A single tryptophan lies in the binding site of this KTSC domain-containing protein from Colwelliaceae, on a surface of strands and loops rich in lysine and arginine. Variants of an antibody Fv were compared against that surface, each with the best design up to that point, the baseline. All structures and binding outcomes were computed, with no laboratory measurement behind them.

The target sequence was: MPKIKIVHDRNTQDYARVRITNETREELLCYVAINGYKIKFRLPPLNSSKWYKATDTRFNSSHFSTWCDYMELYPQYQKKRF

The starting Fv was: VH: QVQLQESGPGLVKPSETLSLTCTVSGFSLTYYNAHWVRQAPGKGLEWLGVIEYDGDTDYNTPFTSRLTISVDTSKNQFSLKLSSVTAADTAVYYCAREFLNYFDHWGQGTLVTVSS VL: EIVLTQSPDFQSVTPKEKVTITCRASQSVSNDLHWYQQKPDQSPKLLIKHATTLQSGIPSRFSGSGSGTDFTLTINSLEAEDAATYYCQQTGSEPPTFGQGTKLEIK

Predicted complex (target, then binder):
Amino acid sequence: MPKIKIVHDRNTQDYARVRITNETREELLCYVAINGYKIKFRLPPLNSSKWYKATDTRFNSSHFSTWCDYMELYPQYQKKRF
Amino acid sequence: QVQLQESGPGLVKPSETLSLTCTVSGFSLTYYNAHWVRQAPGKGLEWLGVIEYDGDTDYNTPFTSRLTISVDTSKNQFSLKLSSVTAADTAVYYCAREFLNYFDHWGQGTLVTVSS
Amino acid sequence: EIVLTQSPDFQSVTPKEKVTITCRASQSVSNDLHWYQQKPDQSPKLLIKHATTLQSGIPSRFSGSGSGTDFTLTINSLEAEDAATYYCQQTGSEPPTFGQGTKLEIK
Repeated sequence: MPKIKIVHDRNTQDYARVRITNETREELLCYVAINGYKIKFRLPPLNSSKWYKATDTRFNSSHFSTWCDYMELYPQYQKKRF
Repeated sequence: QVQLQESGPGLVKPSETLSLTCTVSGFSLTYYNAHWVRQAPGKGLEWLGVIEYDGDTDYNTPFTSRLTISVDTSKNQFSLKLSSVTAADTAVYYCAREFLNYFDHWGQGTLVTVSS
Repeated sequence: EIVLTQSPDFQSVTPKEKVTITCRASQSVSNDLHWYQQKPDQSPKLLIKHATTLQSGIPSRFSGSGSGTDFTLTINSLEAEDAATYYCQQTGSEPPTFGQGTKLEIK
């Protein structure tokens, strides 16, 4: 599993949020999922994603599912626009 | 060699729009998040907003109605527009690059004075 | 929004003395706390990243400690060139926020 850092907070409207930081020198393919919805995105080396927000104020950090792996292992996504 | 440089008018009239550009070199705005921060004379640092590597933006809550940050990746530039300015917007404006969540490189800053 | 409170606001210090500056966060920021130095008419300069890691090119007399809510910047033997304002910054929550600053002057 690539070295990543996952951070959670809540915005001013009390929605839970998650941010993923890529601590590797390789581009990653990541997803964030909550409540059955899944968003995939590229994550450049040594940089952070935007904050991904829950859809309901009742969700907390434990309701997020996150995953990242090396983009080079997924050639079907390397040219895909996200 | 990473560099950031703010440019724009140093004097803006009240009620008008403050417009600044940050020109970057040594890195790509499609791979790094970049920020605007300001500092009123004799005061502390205030975060204004971010342009993310994917083109999305986020703004500090007090500025959401007046602030627009945009990017032109072909020119390696990102910009700030702050509408309806008052004397309270007089400050030195900095652009900065994000690296592993900290701001590792800053521009030299540009003073913008709001005065009639 | 996470408020960072620095102490002291101002300190006048004799060269070669040890200086400590504290930063307290209103909520935990884990290790997402960074320290910057700003000299008059200059932009901020990164000193310490992630609470404890010295930035490349920064003299070893600077060090950082803490995690969560309580953080300290230490200058072990103050030099005249260290006269500046020092800011802590958190990036563990959006918006990123700065402390109010600590101004150090040389006696």

The prefixes H: and L: mark heavy- and light-chain residues, numbered sequentially along each chain; unprefixed residues belong to the target.

The first design, H:p.Tyr31Lys in CDR-H1, was a far poorer predicted binder than the start. The tyrosine had rested against Pro44 while its backbone hydrogen-bonded to Asn47; with lysine, the complex could not be modelled reliably. A positive charge may have been unwelcome so near Arg42.

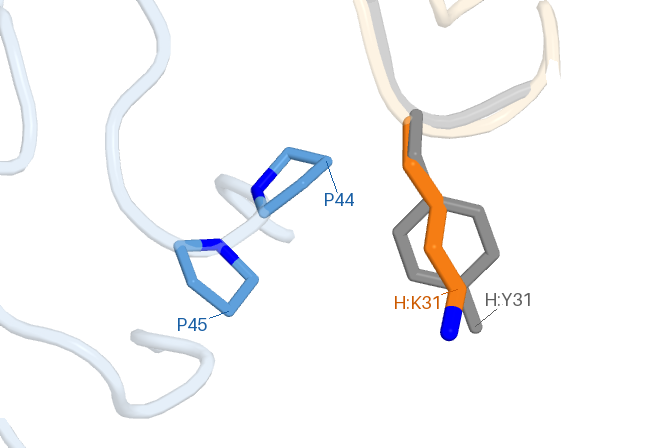
H:p.Tyr31Lys beside Pro44 and Pro45, with the old side chain gray, the new one orange and target residues blue. Throughout, dashed lines are the polar contacts of just the one model drawn; the description keeps to bonds found in a majority of the models.

The CDR-L1 swap L:p.Asp32Tyr also gave a much poorer predicted binder. The aspartate had formed salt bridges with Lys5 and Arg19, which a bulky neutral ring could not reproduce. Their loss may explain why no dependable pose emerged.

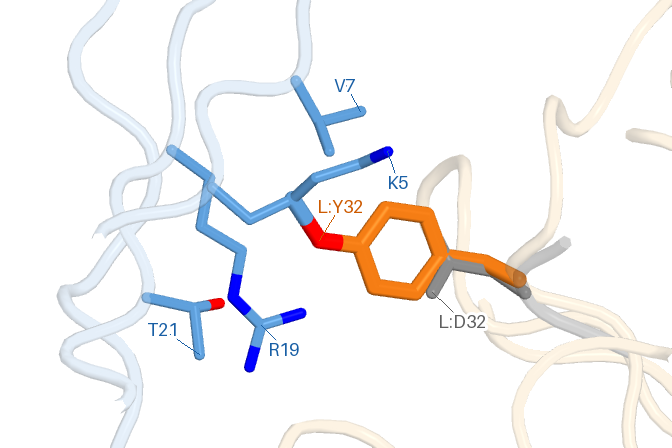
L:p.Asp32Tyr among Lys5, Val7, Arg19 and Thr21.

With L:p.Glu94Gln in CDR-L3, the Fv was a better predicted binder and became the baseline. Glutamine kept the backbone hydrogen bonds to Asp9 and Arg17 and the packing against Trp51, and added a hydrogen bond to that tryptophan. Removing a negative charge near Asp9 may also have helped.

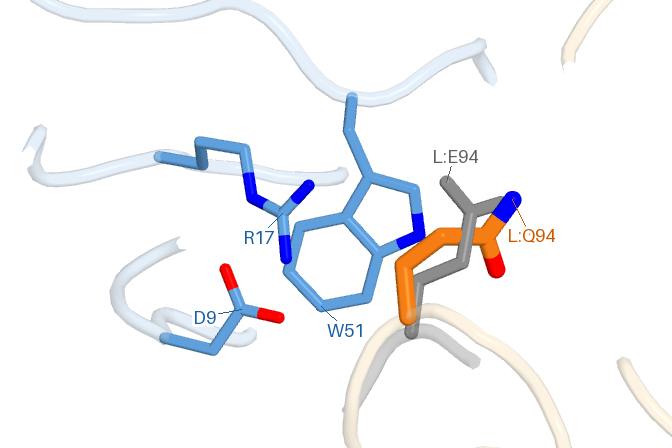
L:p.Glu94Gln with Asp9, Arg17 and Trp51.

The design carrying H:p.Asp56Asn in CDR-H2 was a comparable predicted binder, and the baseline stood. Asparagine still lay against Lys50, but the salt bridges to that lysine from both this position and H:Asp54 disappeared. They apparently contributed little net benefit.

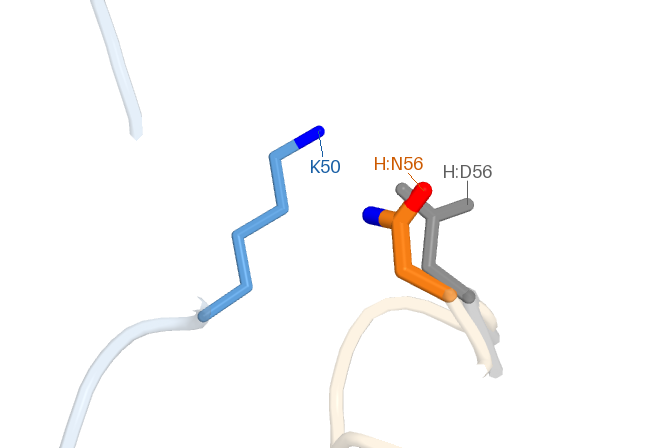
H:p.Asp56Asn next to Lys50.

Pairing H:p.Tyr53Asp in CDR-H2 with H:p.Glu98His in CDR-H3 produced a far poorer predicted binder, without a trustworthy pose. The tyrosine had covered Arg42, Leu43 and Pro44 and hydrogen-bonded to the Arg42 backbone, whereas the glutamate had only grazed Asn47 and Ser48. The lost ring seemed the likelier cause, although the swaps were not separated.

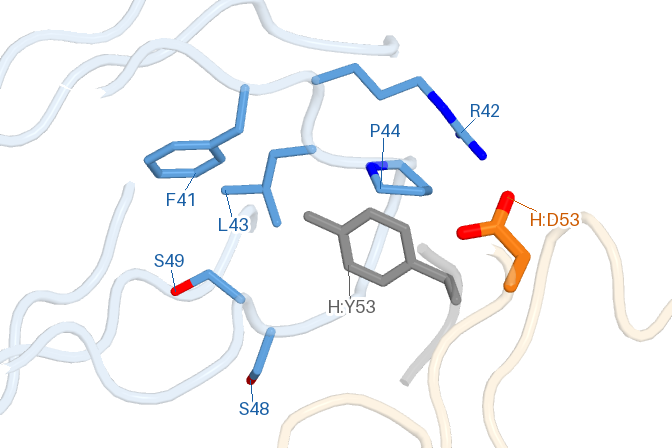
H:p.Tyr53Asp overlaid on the baseline pose, near Arg42, Leu43 and Pro44.

In CDR-H3, H:p.Leu100Trp made the Fv a much poorer predicted binder. Leucine had fitted against Glu23 and Leu46, sharing a main-chain hydrogen bond with the latter. The variant could not be placed with confidence, perhaps because the indole was too large for that space.

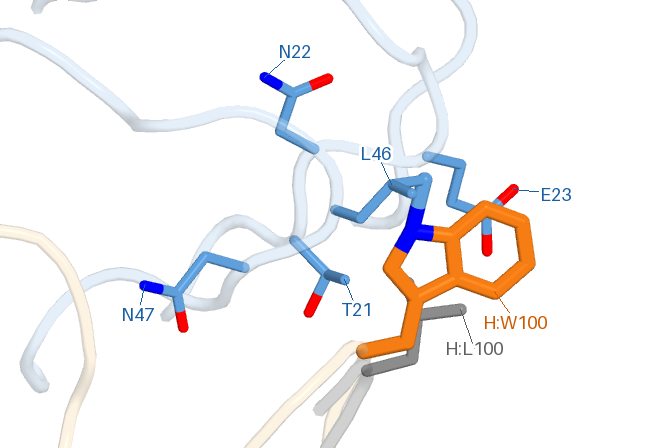
H:p.Leu100Trp beside Thr21, Glu23 and Leu46.

The light-chain pair L:p.Asp32Leu and L:p.Gly92Val yielded a far poorer predicted binder. Leucine touched Lys5 but gave up the salt bridges to Lys5 and Arg19, while valine in CDR-L3 packed against Val7, which glycine had only brushed. Elsewhere, gains included a salt bridge from H:Asp58 to Arg17 and a hydrogen bond from L:Ser30 to Lys5, but H:Tyr32 lost its packing with Asn47 and H:Tyr53 with Arg42. The result was consistent with a need for L:Asp32, without isolating it.

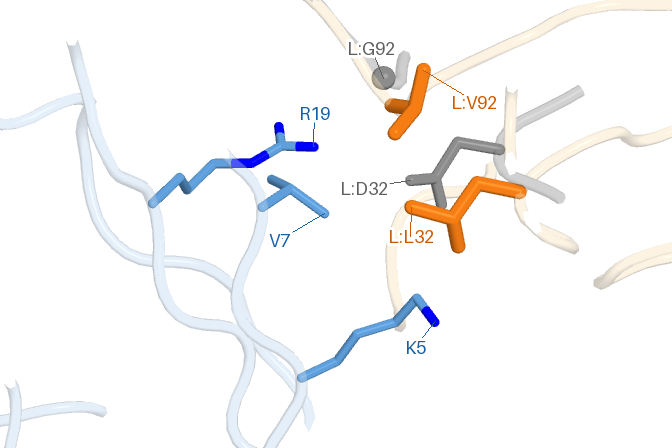
L:p.Asp32Leu and L:p.Gly92Val with Lys5, Val7 and Arg19.

When H:p.Tyr53Val accompanied H:p.Phe99Tyr, the design was again a much poorer predicted binder, and its pose was uncertain. Valine was probably too short to span Arg42 to Pro44, and the CDR-H3 swap added a hydroxyl where phenylalanine had met the hydrophobic Leu46. Either could have contributed.

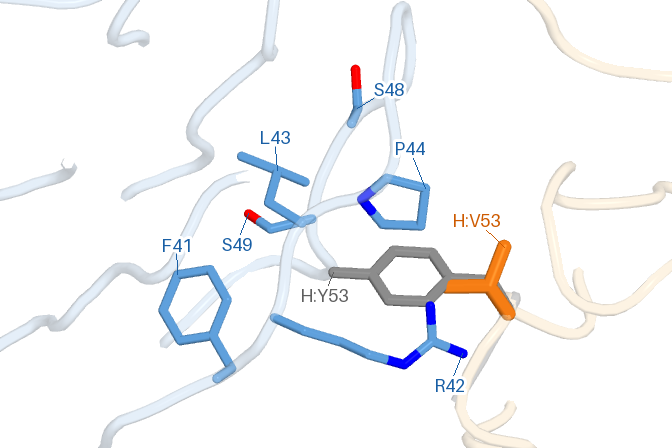
H:p.Tyr53Val superimposed on the baseline pose, alongside Phe41 to Pro44.

The CDR-H3 swap H:p.Asn101Thr gave a better predicted binder and joined L:Gln94 in the baseline. Asparagine had hydrogen-bonded to Thr21 and Ser48; threonine leaned against Arg19 instead. Its compact, less polar side chain may have been cheaper to bury, though the contacts alone did not explain the gain.

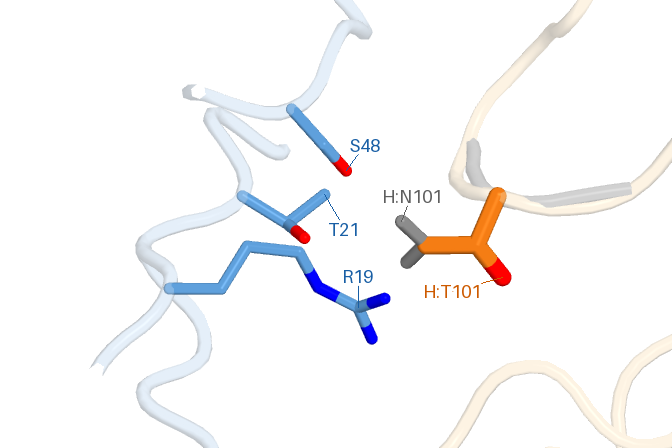
H:p.Asn101Thr amid Arg19, Thr21 and Ser48.

Together, H:p.Tyr32Lys and H:p.Leu100Tyr made a poorer predicted binder than this new baseline. In CDR-H1, lysine only skimmed Pro45, Leu46 and Asn47, where tyrosine had packed against Asn47. H:Tyr100 preserved the leucine's contacts, reached Thr21 and hydrogen-bonded to Glu23, but L:Gln94 lost its hydrogen bond to Trp51. The losses may have outweighed the additions, with neither swap clearly responsible.

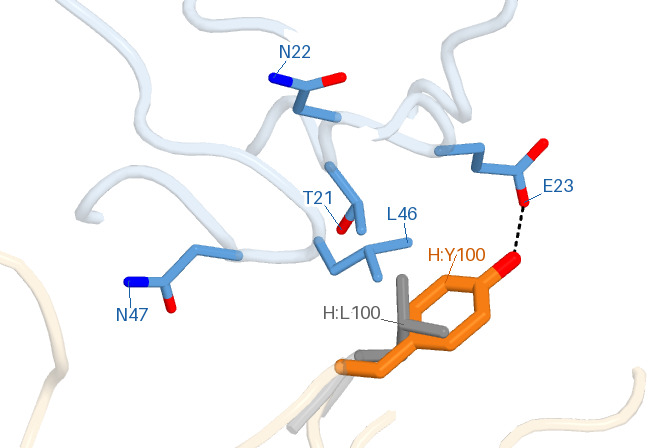
H:p.Leu100Tyr near Thr21, Glu23 and Leu46.

Made alone, H:p.Tyr53Ile resulted in a far poorer predicted binder that could not be reliably positioned. Isoleucine was hydrophobic but offered neither a flat ring nor a hydroxyl, suggesting that the stretch from Arg42 to Pro44 needed more than a nonpolar partner.

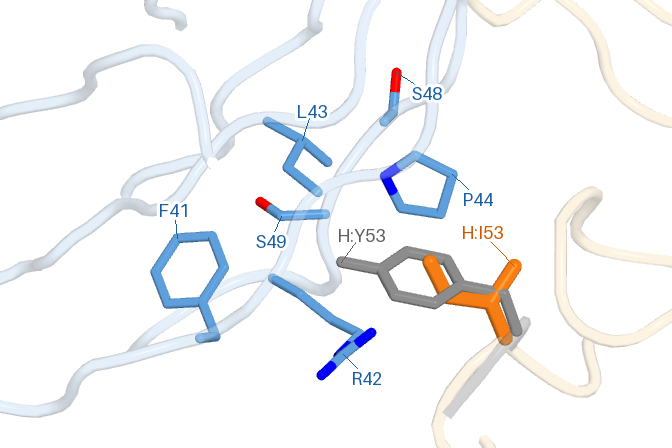
H:p.Tyr53Ile laid onto the baseline pose, with Arg42, Leu43 and Pro44.

The design combining H:p.Tyr31Asn and L:p.Gln94Asp was a much poorer predicted binder. H:Asn31 exchanged packing against Pro44 for a hydrogen bond to Arg42 and kept the backbone bond to Asn47, while neighboring H:Tyr32 lost its packing there. L:Asp94 retained all the glutamine's contacts, so any harm it did plausibly came from returning a negative charge to the vicinity of Asp9.

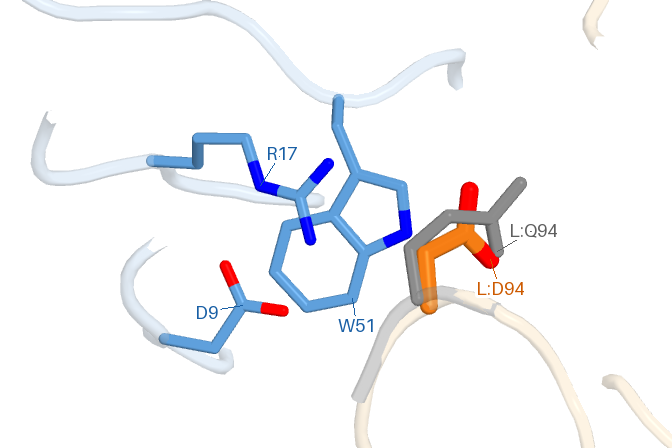
L:p.Gln94Asp beside Asp9, Arg17 and Trp51.

After H:p.Tyr31Trp, the Fv was about as good a predicted binder as the baseline, which was retained. Tryptophan maintained the Pro44 and Asn47 contacts and extended to Glu27 and Pro45. There appeared to be room for a larger ring, but little reward.

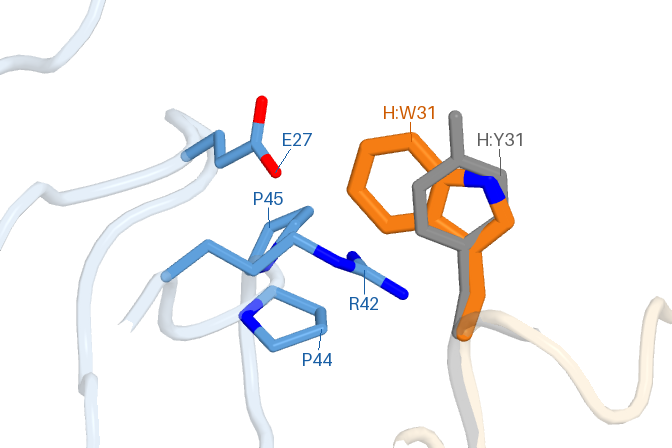
H:p.Tyr31Trp with Glu27, Arg42, Pro44 and Pro45.

Introducing H:p.Thr101Gln with L:p.Gln94Asp left a far poorer predicted binder with no credible pose. The longer glutamine may have crowded Arg19, where threonine had rested. Suspicion also fell on L:Asp94, now shared by two unfavorable pairs, but it was never tested alone.

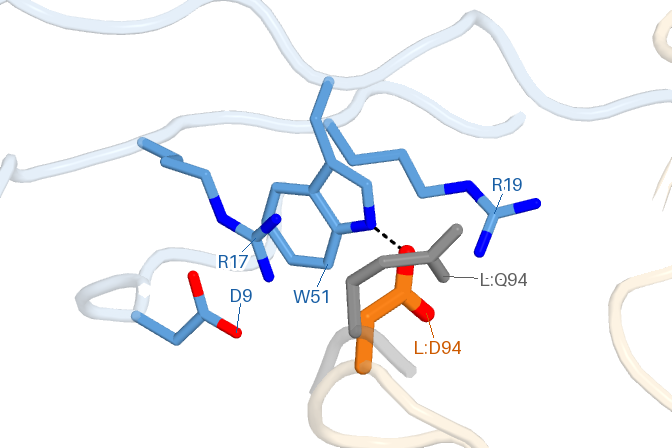
L:p.Gln94Asp among Asp9, Arg17, Arg19 and Trp51.

Coupling H:p.Tyr31Asn with H:p.Glu52Tyr produced a better predicted binder, and both swaps were kept. H:Asn31 again traded Pro44 for a hydrogen bond to Arg42, and H:Tyr32 again lost its packing with Asn47. In CDR-H2, the glutamate had lain against Lys50 without a salt bridge, whereas tyrosine covered both Ser49 and Lys50. A ring may have suited the lysine's aliphatic stem, although credit belonged to the pair. The outcome also suggested that H:Asn31 had not by itself caused the earlier decline.

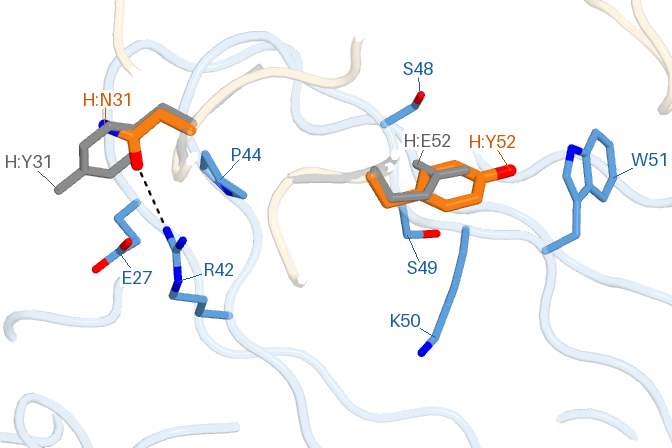
H:p.Tyr31Asn and H:p.Glu52Tyr with Arg42, Pro44, Ser49 and Lys50.

This design was the best of the series, a far better predicted binder than the start, with a confidently modelled interface. It carried H:p.Tyr31Asn, H:p.Glu52Tyr, H:p.Asn101Thr and L:p.Glu94Gln.

Its sequence was: VH: QVQLQESGPGLVKPSETLSLTCTVSGFSLTNYNAHWVRQAPGKGLEWLGVIYYDGDTDYNTPFTSRLTISVDTSKNQFSLKLSSVTAADTAVYYCAREFLTYFDHWGQGTLVTVSS VL: EIVLTQSPDFQSVTPKEKVTITCRASQSVSNDLHWYQQKPDQSPKLLIKHATTLQSGIPSRFSGSGSGTDFTLTINSLEAEDAATYYCQQTGSQPPTFGQGTKLEIK

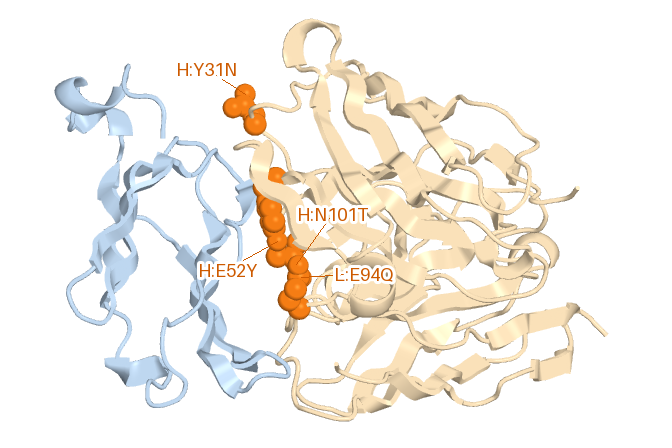
The final complex, with the target pale blue, the binder pale orange and side chains that differ from the start as orange spheres.

Overall, the predictions favored a binder anchored by tyrosine at H:53, across Arg42 to Pro44, and aspartate at L:32, bridging Lys5 and Arg19, with the hydrophobic H:Phe99 and H:Leu100 against Leu46. They preferred a neutral amide at L:94 beside Asp9 and Trp51, a compact threonine at H:101 and, as a pair, tyrosine at H:52 over Ser49 and Lys50 with asparagine at H:31 bonding to Arg42. The charge at H:56 appeared dispensable. They disfavored lysine at H:31, tryptophan at H:100, an acid at L:94, and every design that surrendered the ring at H:53 or the carboxylate at L:32.